Q: The target is the bacterial sulfurtransferase-like selenium metabolism protein YedF.

Target sequence: MGEQPAPSCQAPAAGPRVVAMVASDRFGEGEEELGRILMRAFIKTLKDVDPRPGKVIFANAGVRLTTEGSDLIDDIRALESGGVEIISCGTCLDYYRLLDKLQVGVASNMYEIASTLVQADRIVRP

Starting minibinder sequence: NEEERMIKAIMEYYARKYLDQGLSPSEALSELRRRLKAMGSKDFGYYYRFAFNYVNEAAEERRAAQ

Here is the predicted structure of the unmutated complex.
């Protein structure tokens, strides 16, 4: 048992647990081209905001952003390298036949995703 | 075939081992991905999908048994 308490008993480290739930490859609703432009800008900007999300979840069409062909892979890797946990919905990846195409982060399941969302202090949904 | 059965058995064994060690399903799958890549199988995608499904089923069994 070292000097540290058990994980389940730990107080939050510093600041709120912010989770970004990216459920689409487009930001909001409206023109598709503008939505894609805005989503790219949002992802590229996350490294600069405070508090920065500790976790970014990609689900539904959003899994296209973490897989082969996405022009955001390097930006998302930069987030991961800075300590942001990058999570993609495994069922969604499988649906799009992209599970073996995941280029950054880990594949997770809906139980873990739902649990993460329920436990978040703040959820950002672009 | 015999290779397929062997690879699946390895994935099953380590999936349960990682979950028993307290890894989350996503952490276990990450470790399985590394192990599968080290094996050099030509059918990586097939076995990775198998590992994904197996880990999630095994984790669900553990939650149901609590």
């Amino acid at each position: 048992m070292g000097e540290q308490p058990a994980p389940s008993c730990q107080a939050p480290a510093a600041g709120p647990r912010v989770v970004a739930m990216v459920a689409s490859d487009r930001f909001g609703e409206g023109e598709e081209e503008l939505g894609r432009i805005l989503m790219r800008a949002f992802i590229k900007t996350l490294k600069d905001v405070d508090p920065r999300p500790g976790k970014v979840i990609f689900a539904n069409a959003g899994v296209r952003l973490t897989t082969e062909g996405s022009d955001l892979i390097d930006d998302i890797r930069a987030l991961e390298s800075g300590g942001v946990e990058i999570i993609s919905c495994g069922t969604c990846l499988d649906y799009y036949r992209l599970l073996d195409k995941l280029q950054v982060g880990v594949a997770s399941n809906m139980y873990e995703i739902a649990s993460t969302l329920v436990q978040a202090d703040r959820i950002v949904r672009p | 075939n015999e290779e397929e059965r062997m690879i699946k058995a390895i994935m099953e064994y380590y999936a349960r081992k990682y979950l028993d060690q307290g890894l989350s399903p996503s952490e276990a799958l990450s470790e399985l991905r590394r192990r599968l890549k080290a094996m050099g199988s030509k059918d990586f995608g097939y076995y990775y999908r198998f590992a994904f499904n197996y880990v999630n089923e095994a984790a669900e069994e553990r939650r149901a048994a609590q």

All structures and binding outcomes here are computed rather than measured.

The first candidate is Y48R, in the binder's third helix. What does it do?

A: The starting design, our baseline, has no reliable placement on the target, so Y48 has no known partners. Computed binding goes down with arginine. The candidate also lacks a dependable pose, leaving no contacts to explain the drop.

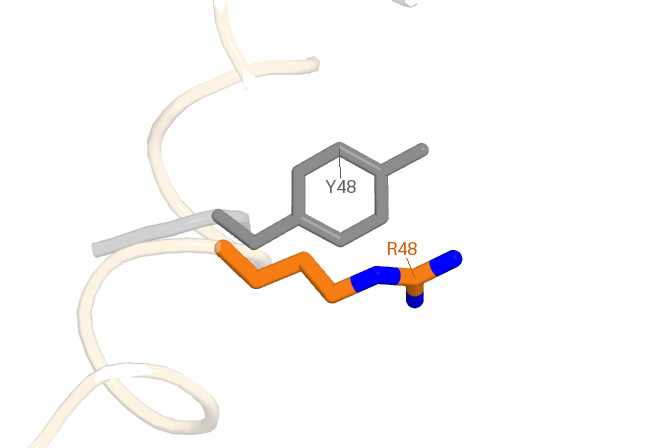
Y48R with the old binder overlaid on the new pose, the old side chain gray and the new orange; target residues, blue in these close-ups, are too distant to appear. Here and below, any dashes link polar atoms that lie close in one sampled model; the text follows the consensus of the predictions, so the two can differ.

Q: What about F44Y, a turn earlier in that helix?

A: F44 likewise has no contacts that can be trusted. Adding a hydroxyl to its ring lowers computed binding, and the binder's position stays uncertain.

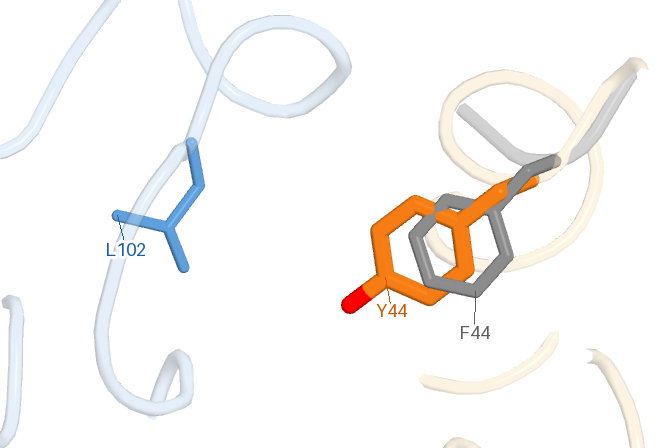
F44Y and target L102, with the old binder overlaid on the new pose.

Q: And R49F, trading a positive charge for an aromatic ring?

A: R49, also in the third helix, has no established partner in the baseline. Computed binding falls. No convincing complex forms, so the cause is unclear.

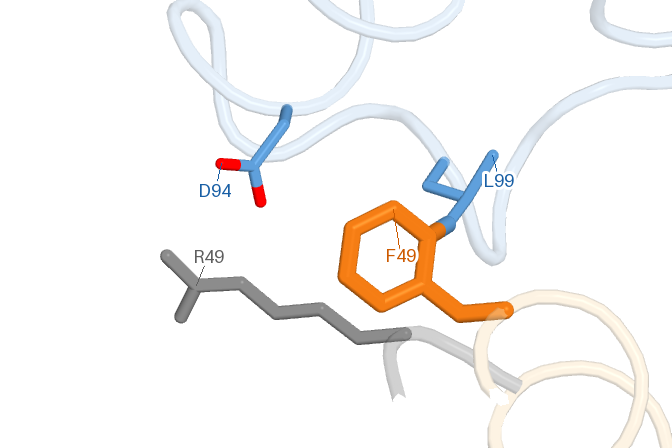
R49F with target D94 and L99.

Q: How does S24L+S26A+Y48M fare?

A: S24 lies in the loop before the binder's second helix and S26 near that helix's start; like Y48, neither has assignable contacts. Together the substitutions send computed binding down. The placement remains unsettled, and their effects cannot be separated.

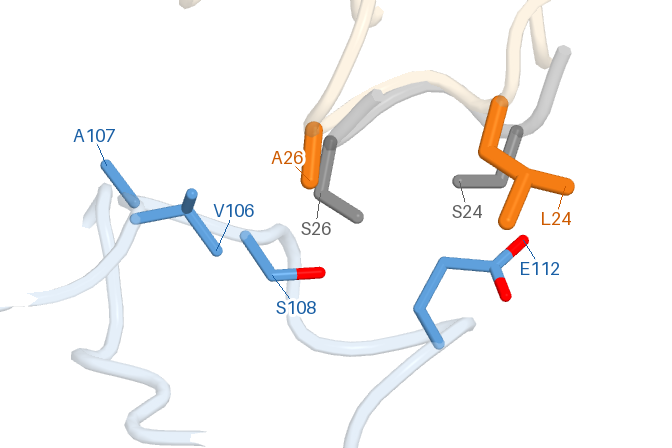
S26A and S24L with target V106, A107, S108 and E112.

Q: What happens with P25V+S26T+R33Y?

A: All three sit in the second helix, with no known partners. Computed binding declines, again without a trustworthy pose. Proline and serine both suit the beginning of a helix, so replacing them could hurt, but that is only a guess.

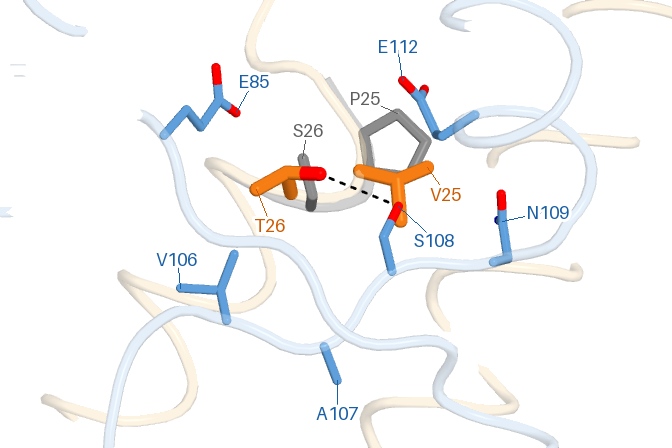
S26T and P25V with target E85, V106 to N109 and E112, the old binder overlaid on the new pose.

Q: What does Y48L do?

A: It replaces the tyrosine, whose partners are still undefined, with a smaller, purely nonpolar side chain. Computed binding goes up sharply, and this becomes the baseline. The binder now takes a definite position, with L48 against the target's loop residues L99 and D100. A compact, branched hydrocarbon probably fits there better than a bulky ring or charged arginine.

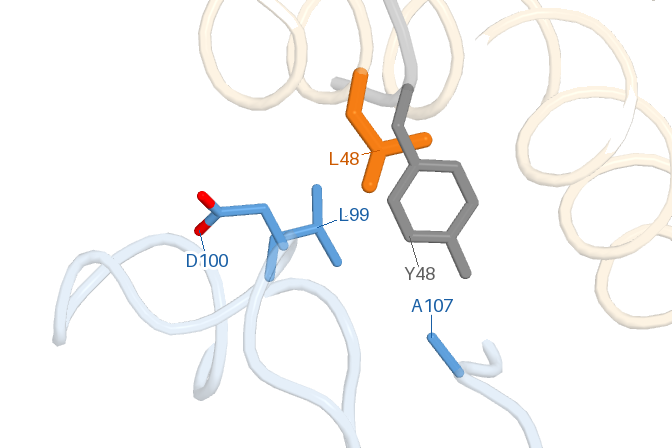
Y48L with target L99, D100 and A107.

Q: Does N53Y change anything?

A: N53, in the third helix, makes no lasting contact with the target. Computed binding holds about level. The tyrosine finds no steady partner either, which may explain the indifference, and the baseline keeps asparagine.

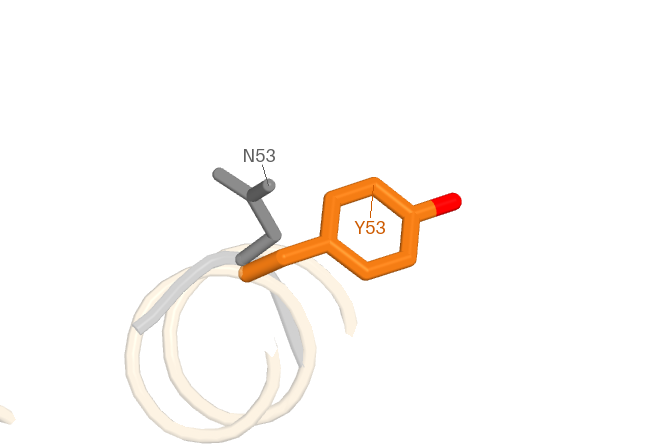
N53Y, with no target residue near enough to be drawn.

Q: How about S24N, one polar residue for another?

A: The binder's S24 hydrogen-bonds to E112, in a target helix. Computed binding drops steeply, and the binder loses its defined position. Asparagine can donate hydrogen bonds too, so the bond to E112 probably depends on serine's short reach and geometry.

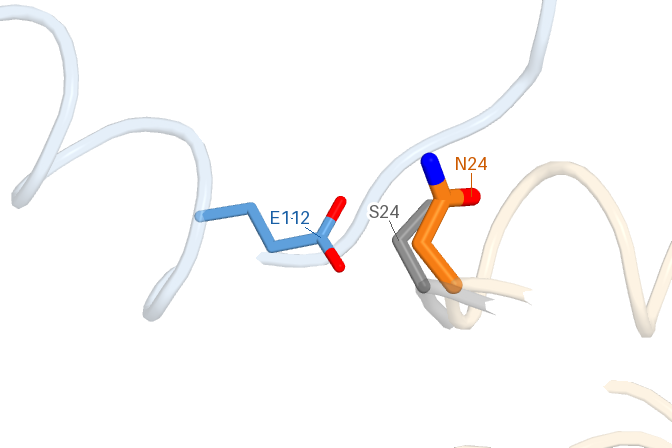
S24N with target E112.

Q: What comes of R63T, near the binder's C-terminus?

A: R63 rests against the target's Y111. With threonine, computed binding goes down. That contact disappears, and although the binder's N56 gains one with target N109, it does not make up the difference. Threonine is likely too short to cover the ring as arginine does.

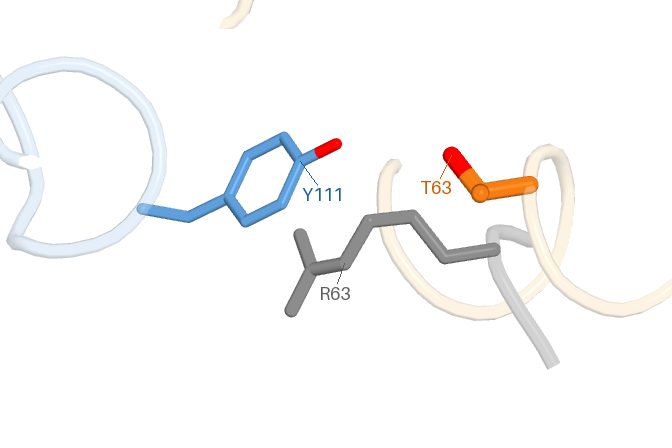
R63T with target Y111.

Q: And reversing a charge with R49E?

A: R49 lies against the target's D94 and forms a salt bridge with it, though the like-charged target R97 is also close. The reversal brings a large fall in computed binding, and no reliable pose remains. Glutamate would repel D94, which apparently outweighs any attraction to R97.

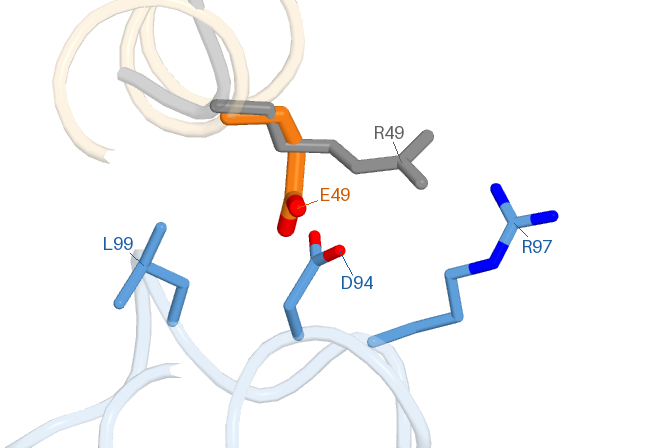
R49E overlaid on the earlier pose, with target D94, R97 and L99.

Q: What is the effect of S26M?

A: S26 touches the target's strand residue S108 and hydrogen-bonds to E112 through both backbone and side chain. Computed binding plunges, and the placement becomes uncertain. Methionine has no hydroxyl for E112, and its length may crowd a spot where the binder's backbone must come close.

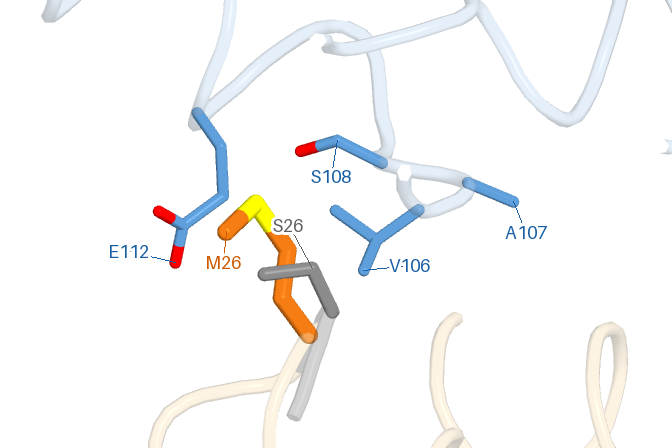
S26M with target V106, A107, S108 and E112.

Q: What about L48Q?

A: L48 nestles against target L99 and D100. Computed binding goes down by a wide margin, and the complex is no longer well defined. Glutamine is similar in size but polar, which suggests that leucine's hydrophobic surface matters here as well as its compactness.

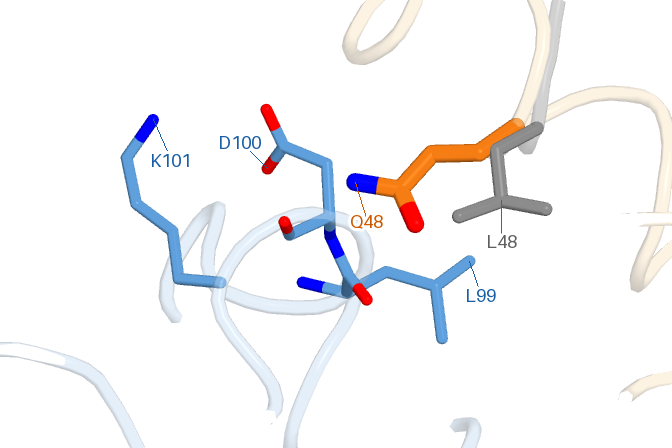
L48Q overlaid on the earlier pose, with target L99, D100 and K101.

Q: How does L29F+F52Y+N53Y turn out?

A: L29, in the second helix, only grazes target A107. F52, in the third, lies against target G90, T91 and L99, while N53 has no steady partner. Computed binding rises greatly, and all three substitutions enter the baseline.

F29 now packs against both L99 and A107. Y52 keeps the old ring contacts and adds hydrogen bonds to T91's side chain and backbone, and the binder's R49 also reaches L99. Y53 still has no steady contact. Since N53Y alone made little difference, fuller packing at 29 and the hydroxyl at 52 are the likelier causes, though neither is tested alone.

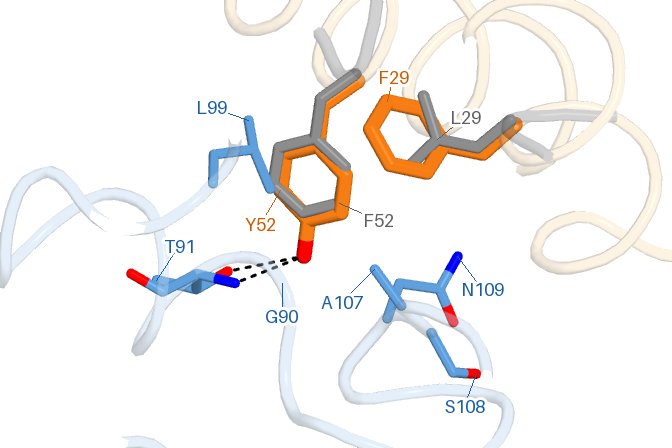
F52Y and L29F with target G90, T91, L99 and A107 to N109.

Q: What does valine do at position 63, in R63V?

A: The arginine still leans on target Y111. Computed binding decreases. Valine keeps a contact with Y111, but the binder's R33 loses a hydrogen bond to the backbone of target L99. With threonine also faring worse, merely touching Y111 seems insufficient; arginine's length or charge may count, as may its greater liking for helices.

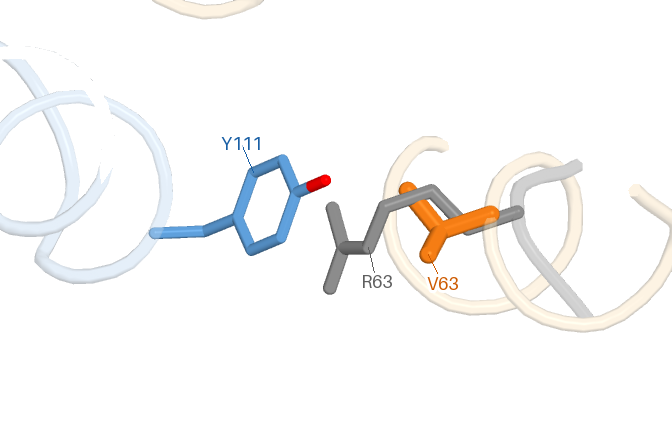
R63V with target Y111.

Q: And S30A, in the second helix?

A: S30 just brushes the target's strand residue V106. Computed binding is essentially unchanged, so serine stays. Alanine makes no lasting contact, suggesting that the light touch contributes little.

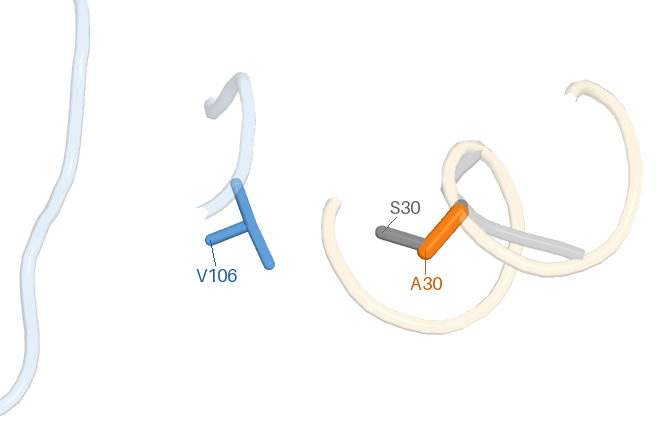
S30A with target V106.

Q: What happens with A28V, in the same helix?

A: A28 has no regular contact with the target. Computed binding goes up, and valine joins the baseline. V28 has no steady target partner either, and R33 loses its hydrogen bond to L99's backbone, so these contacts do not explain the gain. Better packing within the binder is one possibility.

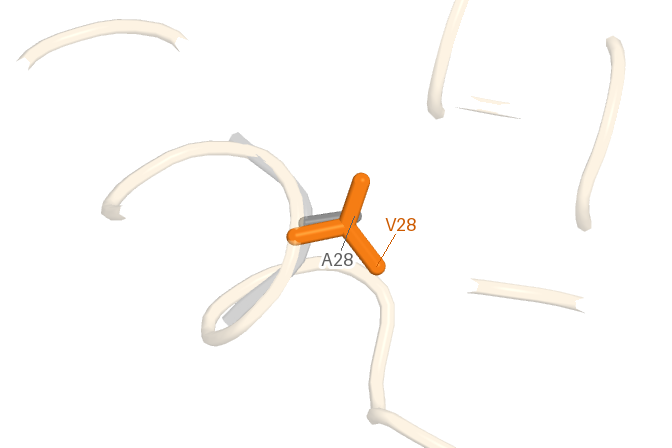
A28V, with no target residue near enough to be drawn.

Q: Does the extra methylene of N56Q matter?

A: N56, in the third helix, sits against the target's loop residue N109 and hydrogen-bonds to it. Lengthening it takes computed binding down. Glutamine only skims target T91 and N109, without the hydrogen bond, and R49 loses its contact with L99. The amide probably needs asparagine's shorter stem to line up.

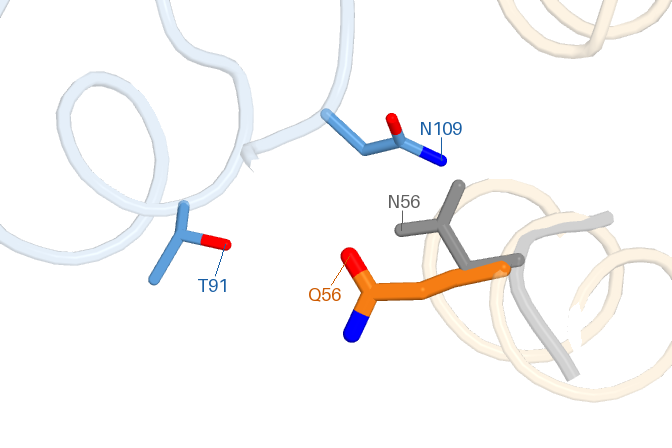
N56Q with target T91 and N109.

Q: How does S24R+S26I+L48R do?

A: Both serines hydrogen-bond to target E112, S26 also touches S108, and L48 covers L99 and D100. Computed binding falls heavily, with no dependable pose left. The candidate removes both hydroxyls and puts a charge at a hydrophobic contact. Any of these could be responsible, as single substitutions at each position were already very costly.

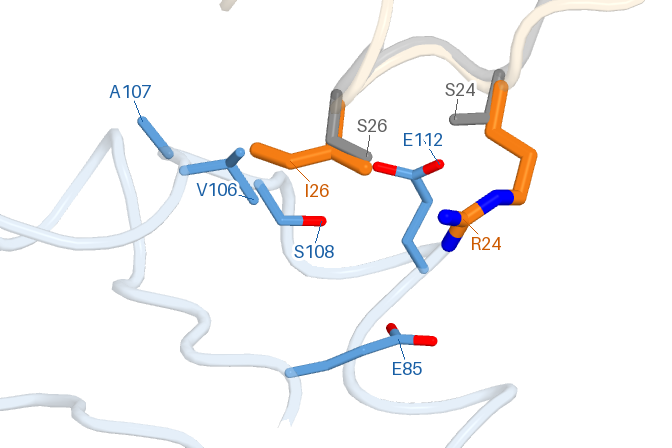
S26I and S24R overlaid on the earlier pose, with target E85, V106 to S108 and E112.

Q: What about P25Y+R49I+R63E?

A: P25 rests on target E112, R49 contacts L99 and forms its salt bridge with D94, and R63 lies against Y111. Computed binding goes far down. Y25 touches both N109 and E112, but I49 makes only glancing contact with D94 and L99, as does E63 with Y111. The lost salt bridge and looser packing are plausible causes, though the three substitutions cannot be judged separately.

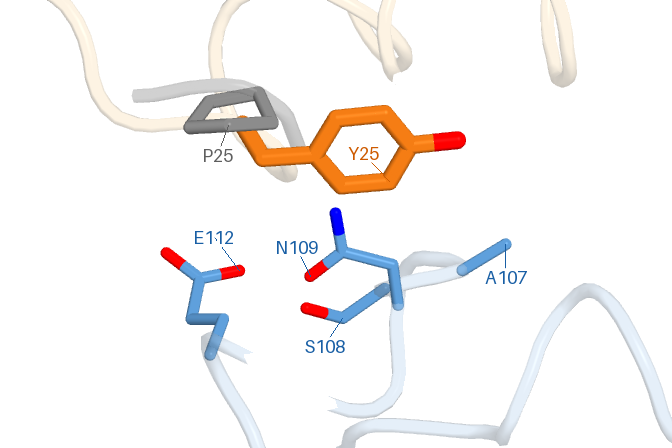
P25Y with target A107, S108, N109 and E112.

Q: Which design comes out best overall?

A: The one carrying A28V+L29F+Y48L+F52Y+N53Y. Its computed binding is far above the start's, and its interface is predicted with confidence.

Final sequence: NEEERMIKAIMEYYARKYLDQGLSPSEVFSELRRRLKAMGSKDFGYYLRFAYYYVNEAAEERRAAQ

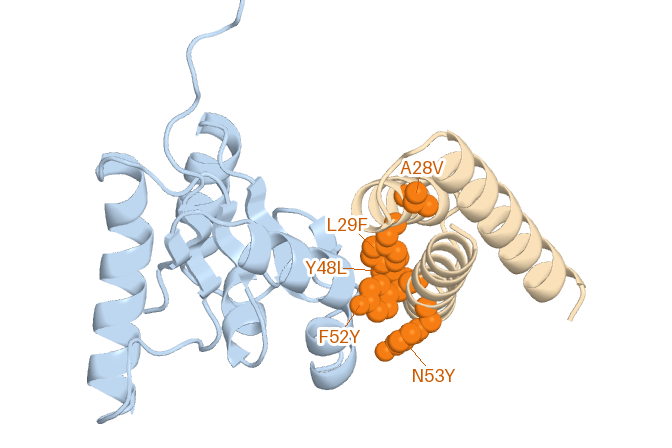
The whole final complex, with the target pale blue, the binder pale orange and side chains that differ from the start as orange spheres.

Q: What does this target want from a binder?

A: The predictions favor a nonpolar cluster around the target's L99: leucine at binder position 48, with aromatic rings at 29 and 52. Tyrosine at 52 also hydrogen-bonds to target T91, although its benefit is seen only in combination.

Around that cluster they favor closely fitted polar side chains. The binder's S24 and S26, flanking P25, hold target E112; R49 pairs with D94; N56 hydrogen-bonds to N109; and the long R63 lies on Y111. In the final model, binder F44 also touches D100, R33 hydrogen-bonds to the backbone of L102, and Y53 packs against and hydrogen-bonds to D94, though the value of these contacts is not isolated. Valine is preferred to alanine at 28 for unclear reasons, while 30 tolerates serine or alanine.

The predictions argue against larger residues at 24 and 26, polar or bulky ones at 48, losing the positive charge at 49, lengthening 56 and shortening 63.